Target, a DUF2267 domain-containing protein from Rhizobium: MIIDKAHAKRIIDLVVSLDPTLNRLAEEVTSIENTELSRELRGALAEIMGQAMMGIIVPLEKLFPELNPDKA

Starting antibody Fv: VH: EVQLVQSGAEVKKPGSSVKVSCKASGGSLRMYVVSWVRQAPGQGLEWMGGIIVIVDVANYAQKFQGRVTITADESTSTAYMELSSLRSEDTAVYYCARERIFKDVFPIWGQGTLVTVSS VL: NFMLTQPHSVSESPGKTVTISCTRSSGSIGSTLVYWYQQRPGSAPTTVIYRNSNRPSGVPDRFSGSIDSSSNSASLTISGLKTEDEADYYCQSSDDDGKIGVFGGGTKLTVL

Backbone model:
């Protein structure tokens, strides 16, 4: 077994728990007065969020499809 | 339950601009991507662009680059799509759709906004 | 820069099974996530499959999604067809960076 379901769930839950930290990071980055630097860092933050999904959550959910929440 | 409520139908003249709103009722847009998709009469769905709201990063289909601007106002939970230099070919129903940035929930769609461009 | 190709129409009898294909023209279908939407006449689309194979709550389990790497395609399969399934169906994916969305051309499903 490459990883067990409980371990995969803990990793996914940690990634999802980044929401409050991402909110604070976005506030700091968008408050930068230099518009070019702010735009550059917002782009980088967007890529971090995309990789959290595609690089971490999706691979683990392929191994354990039941961890993919079916929520409205 | 969260619903996406769009602004009402519009009739526009060629060369003008239109701005359609998309408000999240009962929820926030902050941790979401809002996409805009149009459908001309009798045609399929066409992706126009989307915005990652929390970081204010928008991406646009090449066809619309330069004519479309997608924005969001987190305080009102509302996204906007503005299309300029309107032509008759822009007559369509315009939809917004929302998907969480971690994609842990399924996309939901607004009701659509008919924009008619006629002389 | 790729296209998603769907059959223009498919038809089948109630109780039978239909499969709607969604073929990616270049690059790998497996490099991004595939979504399927149902659109009834005069209505907004609704999600029937997200992230390749997941069903939203309220979508019957007779709807399923799959990926076939060998044909570079995604498929929507509807078993136990009902007349209420008559609708247009669209697949969607994105470019490899996840920045640009791409829709298939749509498939009209007729239930005879």
């Amino acid at each position: 077994m490459i990883i067990d379901k409980a371990h995969a769930k803990r990793i996914i839950d940690l990634v999802v728990s980044l929401d409050p930290t991402l909110n604070r990071l976005a506030e700091e980055v968008t408050s930068i007065e230099n518009t070019e630097l702010s735009r550059e860092l917002r782009g980088a933050l967007a890529e971090i969020m995309g990789q959290a999904m595609m690089g971490i959550i999706v691979p683990l959910e392929k191994l354990f499809p039941e961890l993919n929440p079916d929520k409205a | 339950e969260v619903q996406l409520v769009q602004s009402g139908a519009e009739v526009k003249k060629p060369g003008s601009s239109v701005k359609v709103s998309c408000k999240a009722s009962g929820g926030s847009l902050r941790m979401y991507v809002v996409s805009w998709v149009r459908q001309a009469p009798g045609q399929g769905l066409e992706w126009m662009g989307g915005i990652i709201v929390i970081v204010d990063v928008a991406n646009y289909a090449q066809k619309f680059q330069g004519r479309v601007t997608i924005t969001a106002d987190e305080s009102t939970s509302t996204a906007y799509m503005e299309l300029s230099s309107l032509r008759s070919e822009d007559t369509a129903v315009y939809y917004c759709a929302r998907e969480r940035i971690f994609k842990d929930v399924f996309p939901i769609w607004g009701q659509g906004t008919l924009v008619t461009v006629s002389s | 820069n790729f296209m998603l190709t769907q059959p223009h129409s498919v038809s089948e009898s109630p109780g039978k099974t239909v499969t709607i294909s969604c073929t990616r023209s270049s690059g790998s279908i497996g490099s991004t996530l595939v979504y399927w939407y149902q659109q009834r006449p005069g209505s907004a689309p609704t999600t029937v499959i997200y992230r390749n194979s997941n069903r939203p709550s309220g979508v019957p389990d007779r709807f399923s999604g799959s990926i076939d790497s060998s044909s570079n395609s995604a498929s929507l399969t509807i078993s136990g067809l009902k007349t209420e399934d008559e609708a247009d169906y669209y697949c969607q994916s994105s470019d490899d960076d996840g920045k640009i969305g791409v829709f298939g051309g749509g498939t009209k499903l007729t239930v005879l």

The site is mostly helical, mixing nonpolar residues such as Leu22, Met49 and Val58 with charged ones such as Asp19, Arg42, Glu47, Glu61 and Lys62, and it extends to a loop at Asn68 to Asp70. Heavy- and light-chain residues carry the prefixes H: and L:, target residues carry none, and numbering is sequential along each chain. All complexes are modelled, and all outcomes are predicted from them rather than measured. Each candidate is compared with the baseline, the best design so far.

## Candidate 1

L:T32V + L:D97S alters CDR-L1 and CDR-L3 of the starting design, which cannot be placed reliably enough to assign contacts. Probably, the pair leaves the binder holding the target more tightly, and it becomes the baseline. L:Val32 now grazes Met54 and Val58, and L:Ser97 grazes Met54. Shedding a hydroxyl and a charge may suit this nonpolar patch, though neither substitution can be credited alone.

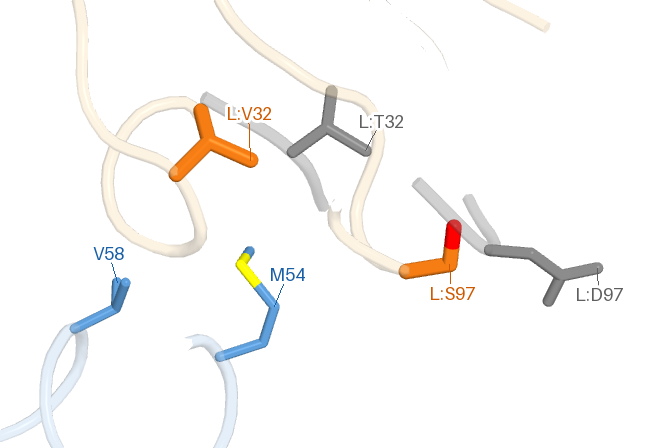
L:T32V + L:D97S beside Met54 and Val58, with old side chains gray, new ones orange and target residues blue. Throughout, dashed lines are the polar contacts of just the one model drawn; some don't hold up in repeat predictions, and the text doesn't count them.

## Candidate 2

H:D104L replaces a CDR-H3 aspartate that rests against Asn68. According to the prediction, this variant binds about as well as the baseline, which is kept. Leucine also rests against Asn68, so that contact seems not to need a charge.

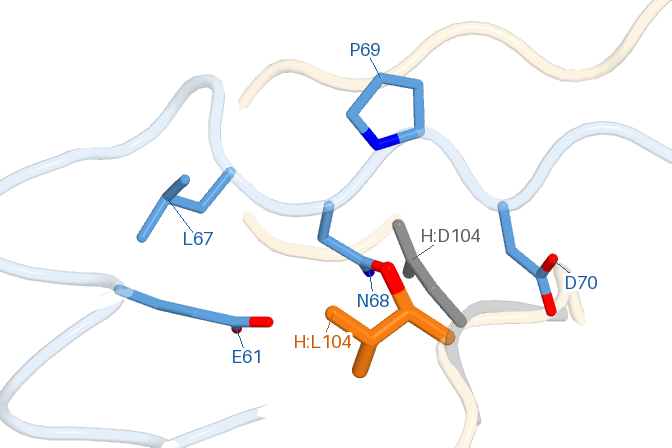
H:D104L near Glu61, Asn68, Pro69 and Asp70.

## Candidate 3

H:K103L removes a CDR-H3 lysine that lies against Val16 and forms a salt bridge with Asp19. Introduced into the baseline, it produces essentially no change in predicted binding and is not retained. Leucine only brushes both residues, suggesting that this salt bridge contributes little overall.

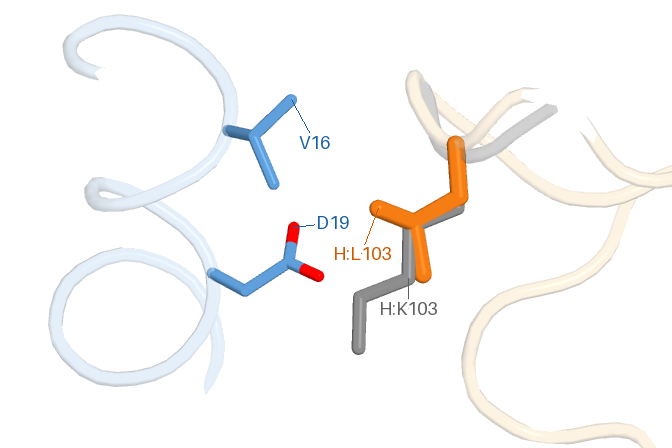
H:K103L beside Val16 and Asp19.

## Candidate 4

H:M31Y + L:S97D replaces the CDR-H1 methionine packed against Asp19 and restores aspartate where serine grazes Met54. The pair probably leaves binding far weaker, and the baseline stands. No dependable complex emerges. A rigid ring near Asp19, a charge near Met54, or both could be responsible.

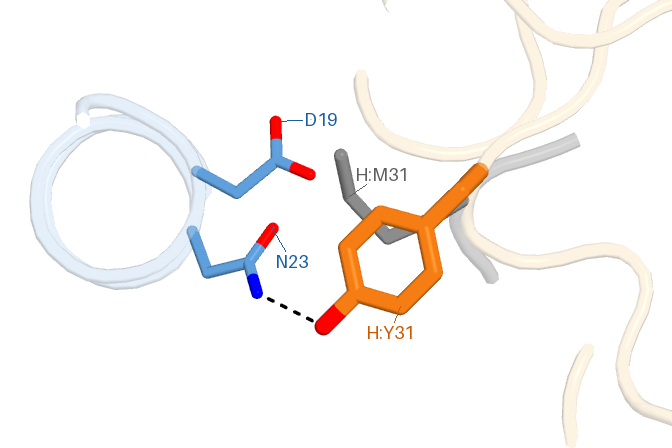
H:M31Y beside Asp19 and Asn23.

## Candidate 5

L:S31Q + L:S53D changes two lightly engaged serines, the first near Met54 and Val58, the second, in CDR-L2, near Pro65. The variant is predicted to bind worse than the baseline and is dropped. L:Gln31 skims only Met54, L:Asp53 forms a salt bridge with Lys71, and L:Asn54 gains a hydrogen bond to Asn68 and contact with Lys71. However, H:Asp104 now lies close to Asp70, and repulsion between the two acids may outweigh those additions.

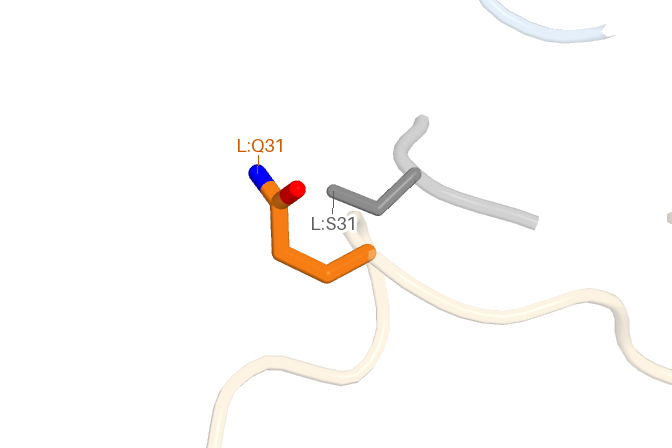
L:S31Q, with no target residue near enough to be drawn.

## Candidate 6

H:V55Y + L:P56N alters CDR-H2 and CDR-L2. H:Val55 sits against Leu45 and Ala46 and makes a backbone hydrogen bond to Arg42, while L:Pro56 just reaches Asp70. Introduced into the baseline, the pair produces a large loss in predicted binding and is discarded. The binder has no well-defined placement. Tyrosine may be too large for the valine's niche, although losing the rigid proline could also matter.

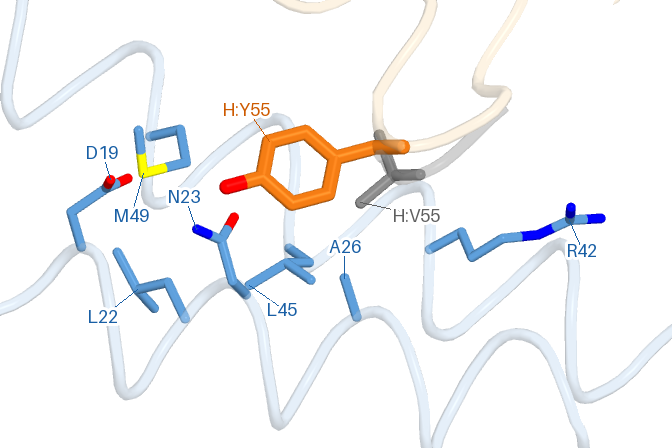
H:V55Y among Leu22, Ala26, Arg42, Leu45 and Met49.

## Candidate 7

H:V55Y + L:R51L combines the same substitution beside Leu45 and Ala46 with removal of a CDR-L2 arginine paired with Glu61. Probably, this leaves the binder attached far less tightly, so the baseline remains. Again the complex is unresolved. The recurring tyrosine is suspect, but leucine also cannot sustain the salt bridge.

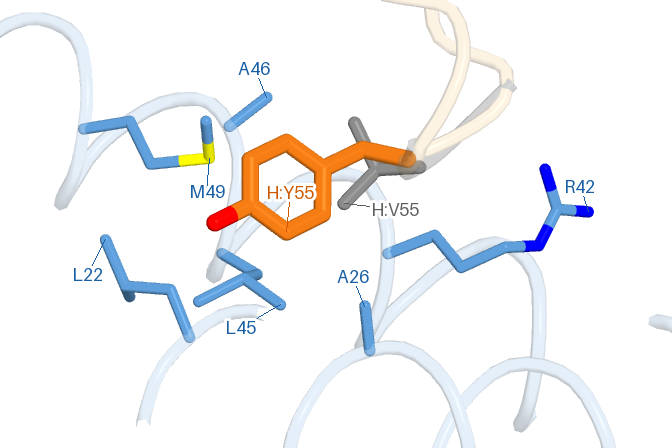
H:V55Y laid onto the earlier design's pose, near Arg42, Leu45 and Ala46.

## Candidate 8

H:V55I + H:F102S lengthens that valine and replaces a CDR-H3 phenylalanine surrounded by Val15, Leu22, Met49, Ala52, Met53 and Ile57. According to the prediction, the variant binds far worse than the baseline, and it is set aside. Its contacts cannot be assigned with confidence. A small polar serine would presumably leave the hydrophobic pocket unfilled, though the isoleucine may share the blame.

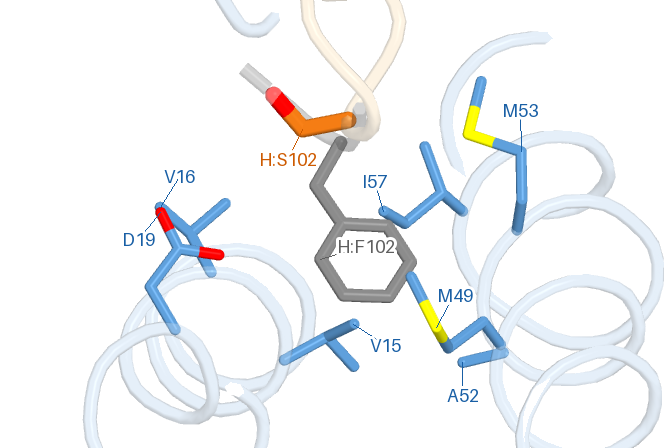
H:F102S laid onto the earlier design's pose, among Val15, Met49, Ala52, Met53 and Ile57.

## Candidate 9

H:V55I alone adds one carbon to the valine that meets Arg42, Leu45 and Ala46. Introduced into the baseline, it produces a loss in computed binding and is not kept. Isoleucine presses against all three and Ala26, but the backbone hydrogen bonds to Arg42 from this position and H:Asp56 disappear. The extra bulk appears to displace the loop, which would also fit the tyrosine variants.

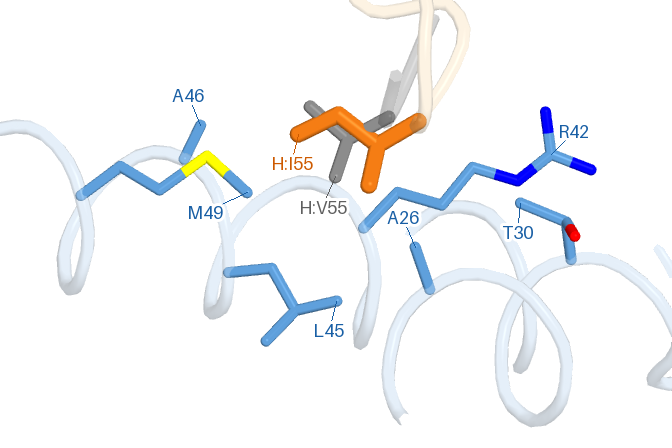
H:V55I among Ala26, Arg42, Leu45 and Ala46.

## Candidate 10

H:I54F + H:R100D replaces a CDR-H2 isoleucine lodged against Asn23, Ala26 and Met49, and a CDR-H3 arginine salt-bridged to Asp19. The pair probably leaves binding much weaker, and the baseline is unchanged. No reliable arrangement is found. The reversed charge could repel Asp19 and the ring could crowd the helices, but the two effects cannot be separated.

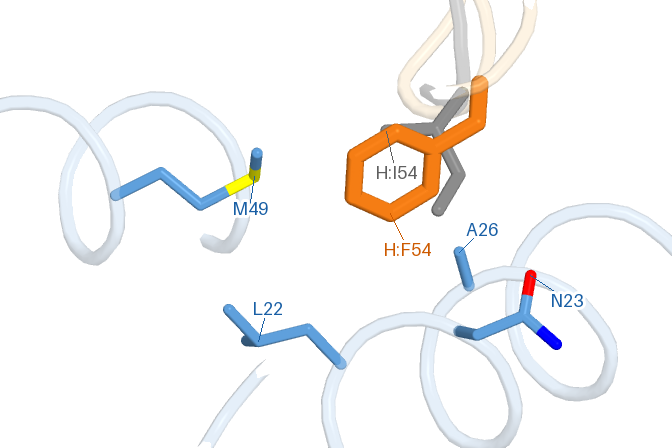
H:I54F laid onto the earlier design's pose, near Leu22, Asn23, Ala26 and Met49.

## Candidate 11

H:D104S + H:F106R changes the aspartate against Asn68 and a CDR-H3 phenylalanine with no persistent target contact. According to the prediction, this variant binds far better than the baseline, and both substitutions are carried forward. H:Ser104 nestles against Asn68 and Pro69, while H:Arg106 likewise makes no lasting contact. A small neutral residue may fit better near Asp70, yet removing the charge with leucine brought no gain. The arginine might act indirectly, and the contacts alone do not explain so large a change.

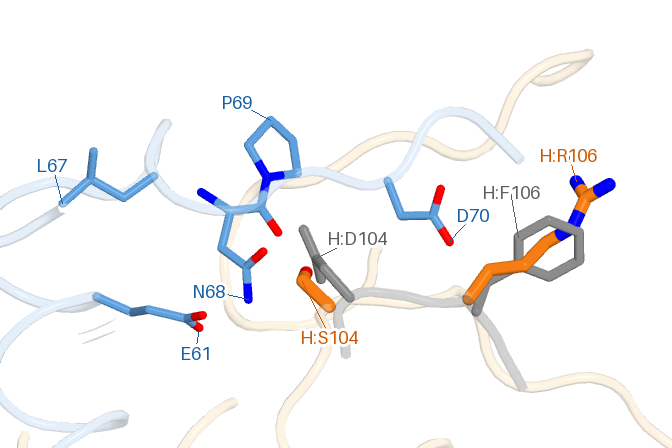
H:D104S + H:F106R, shown with Glu61, Asn68, Pro69 and Asp70.

## Candidate 12

H:M31Y + L:V32T replaces the methionine against Asp19 and returns threonine where valine brushes Met54 and Val58. Introduced into the new baseline, the pair produces a large predicted loss in binding and is rejected. The binder's position becomes uncertain. As in candidate 4, tyrosine accompanies a reversion, so either its bulk or the restored polarity could be at fault.

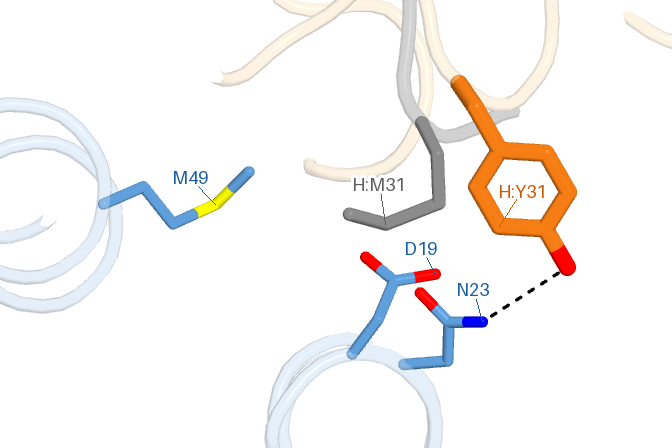
H:M31Y near Asp19, Asn23 and Met49.

## Candidate 13

H:V55I + H:K103L alters the valine against Arg42, Leu45 and Ala46 and the lysine against Val16. Probably, the combination leaves the target far less tightly bound, and the baseline holds. Isoleucine reaches Ala26 but forfeits the backbone hydrogen bond to Arg42, leucine only skims Val16 and Asp19, and H:Phe102 loses contact with Val15. Disturbing both loops at once may cost more than the single substitutions suggested on the earlier baseline.

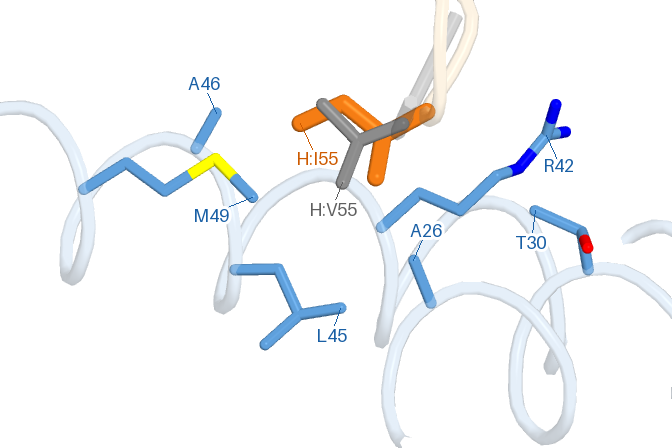
H:V55I with Ala26, Thr30, Arg42, Leu45 and Ala46.

## Candidate 14

H:I101F exchanges a CDR-H3 isoleucine that leans on Met49. The variant is predicted to bind much like the baseline and is not adopted. Phenylalanine keeps the same contact, so either hydrophobic side chain seems adequate beside the flexible methionine.

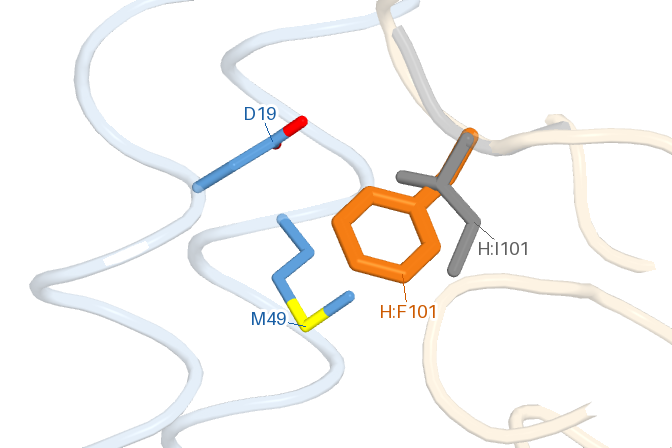
H:I101F beside Asp19 and Met49.

## Candidate 15

L:N52D puts a charge on a CDR-L2 position with no stable target contact. Introduced into the baseline, it produces a gain in predicted binding and is carried forward. L:Asp52 forms a salt bridge with Lys62, which also gains backbone hydrogen bonds with L:Ile29 and L:Val32. Nearly identical in shape to asparagine, aspartate may hold the lysine where CDR-L1 can engage it.

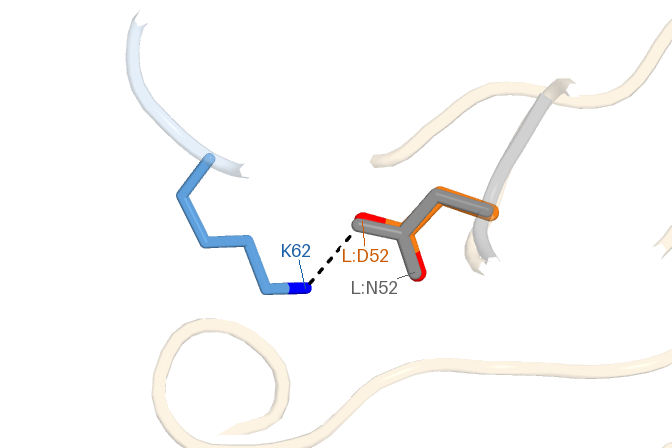
L:N52D beside Lys62.

## Candidate 16

H:M31Y + L:K99R replaces the methionine against Asp19 and a CDR-L3 lysine salt-bridged to Glu47. The pair probably leaves binding far weaker and is not retained. Tyrosine lies against Asn23 and hydrogen-bonds to it, H:Ile54 also gains contact with Asn23, and arginine merely grazes Glu47. The new contacts apparently fail to offset those given up at Asp19 and Glu47.

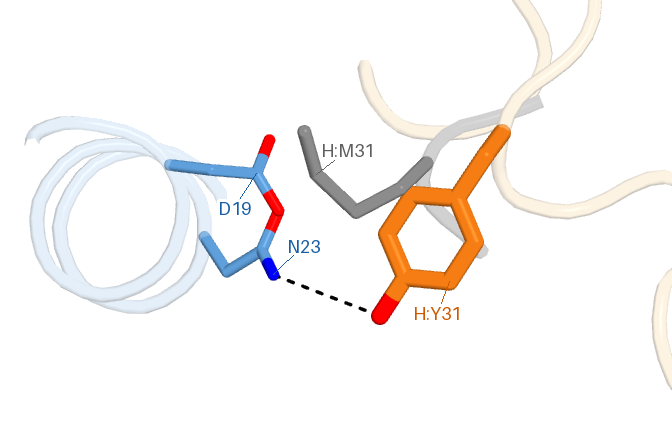
H:M31Y with Asp19 and Asn23.

## Candidate 17

L:K99R alone exchanges the lysine paired with Glu47. According to the prediction, this variant binds about as well as the baseline, which stays. Arginine only lightly touches Ala46 and Glu47, so the salt bridge seems dispensable. This points to H:M31Y as the likelier cause of the loss in candidate 16.

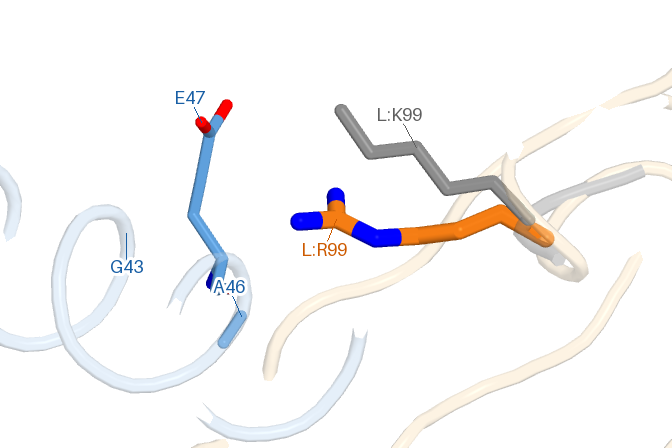
L:K99R near Gly43, Ala46 and Glu47.

## The resulting design

The best design overall is candidate 15, which carries H:D104S + H:F106R + L:T32V + L:N52D + L:D97S. Its interface is confidently modelled, and it is predicted to bind far better than the start.

Its sequence: VH: EVQLVQSGAEVKKPGSSVKVSCKASGGSLRMYVVSWVRQAPGQGLEWMGGIIVIVDVANYAQKFQGRVTITADESTSTAYMELSSLRSEDTAVYYCARERIFKSVRPIWGQGTLVTVSS VL: NFMLTQPHSVSESPGKTVTISCTRSSGSIGSVLVYWYQQRPGSAPTTVIYRDSNRPSGVPDRFSGSIDSSSNSASLTISGLKTEDEADYYCQSSDDSGKIGVFGGGTKLTVL

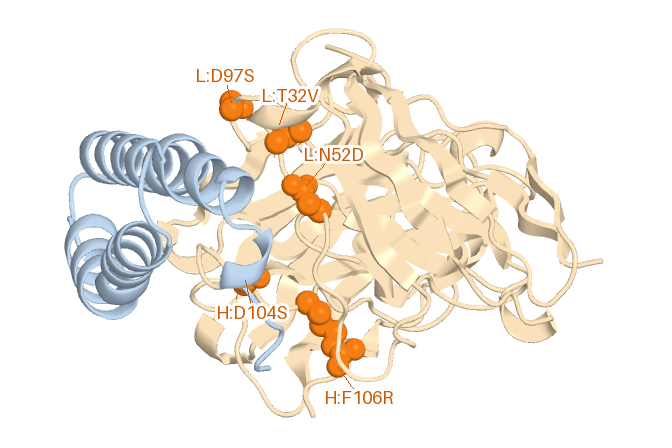
The whole complex, with the target pale blue, the binder pale orange and side chains that differ from the start as orange spheres.

The predictions favor a hydrophobic center supplied by the heavy chain. The ring of H:Phe102 fills the pocket around Leu22, Met49 and Met53, while H:Ile54 covers Ala26 and Met49, and H:101 accepts isoleucine or phenylalanine. H:55 is best kept a compact valine, which preserves the backbone hydrogen bonds between CDR-H2 and Arg42.

Around this center, the favored design matches charges: H:Arg100 with Asp19, H:Asp56 with Arg42, L:Arg51 with Glu61 and L:Asp52 with Lys62. Only the last is shown to help by a single substitution, and the bridge from L:Lys99 to Glu47 appears less important. Valine at L:32 with serine at L:97, and serine at H:104 with arginine at H:106, are favored as pairs.

The predictions disfavor extra bulk at H:55 and, most likely, tyrosine at H:31. On the weaker evidence of combined substitutions, they also argue against shrinking H:Phe102, enlarging H:Ile54, removing the arginines that face Asp19 and Glu61, or bringing an acid close to Asp70.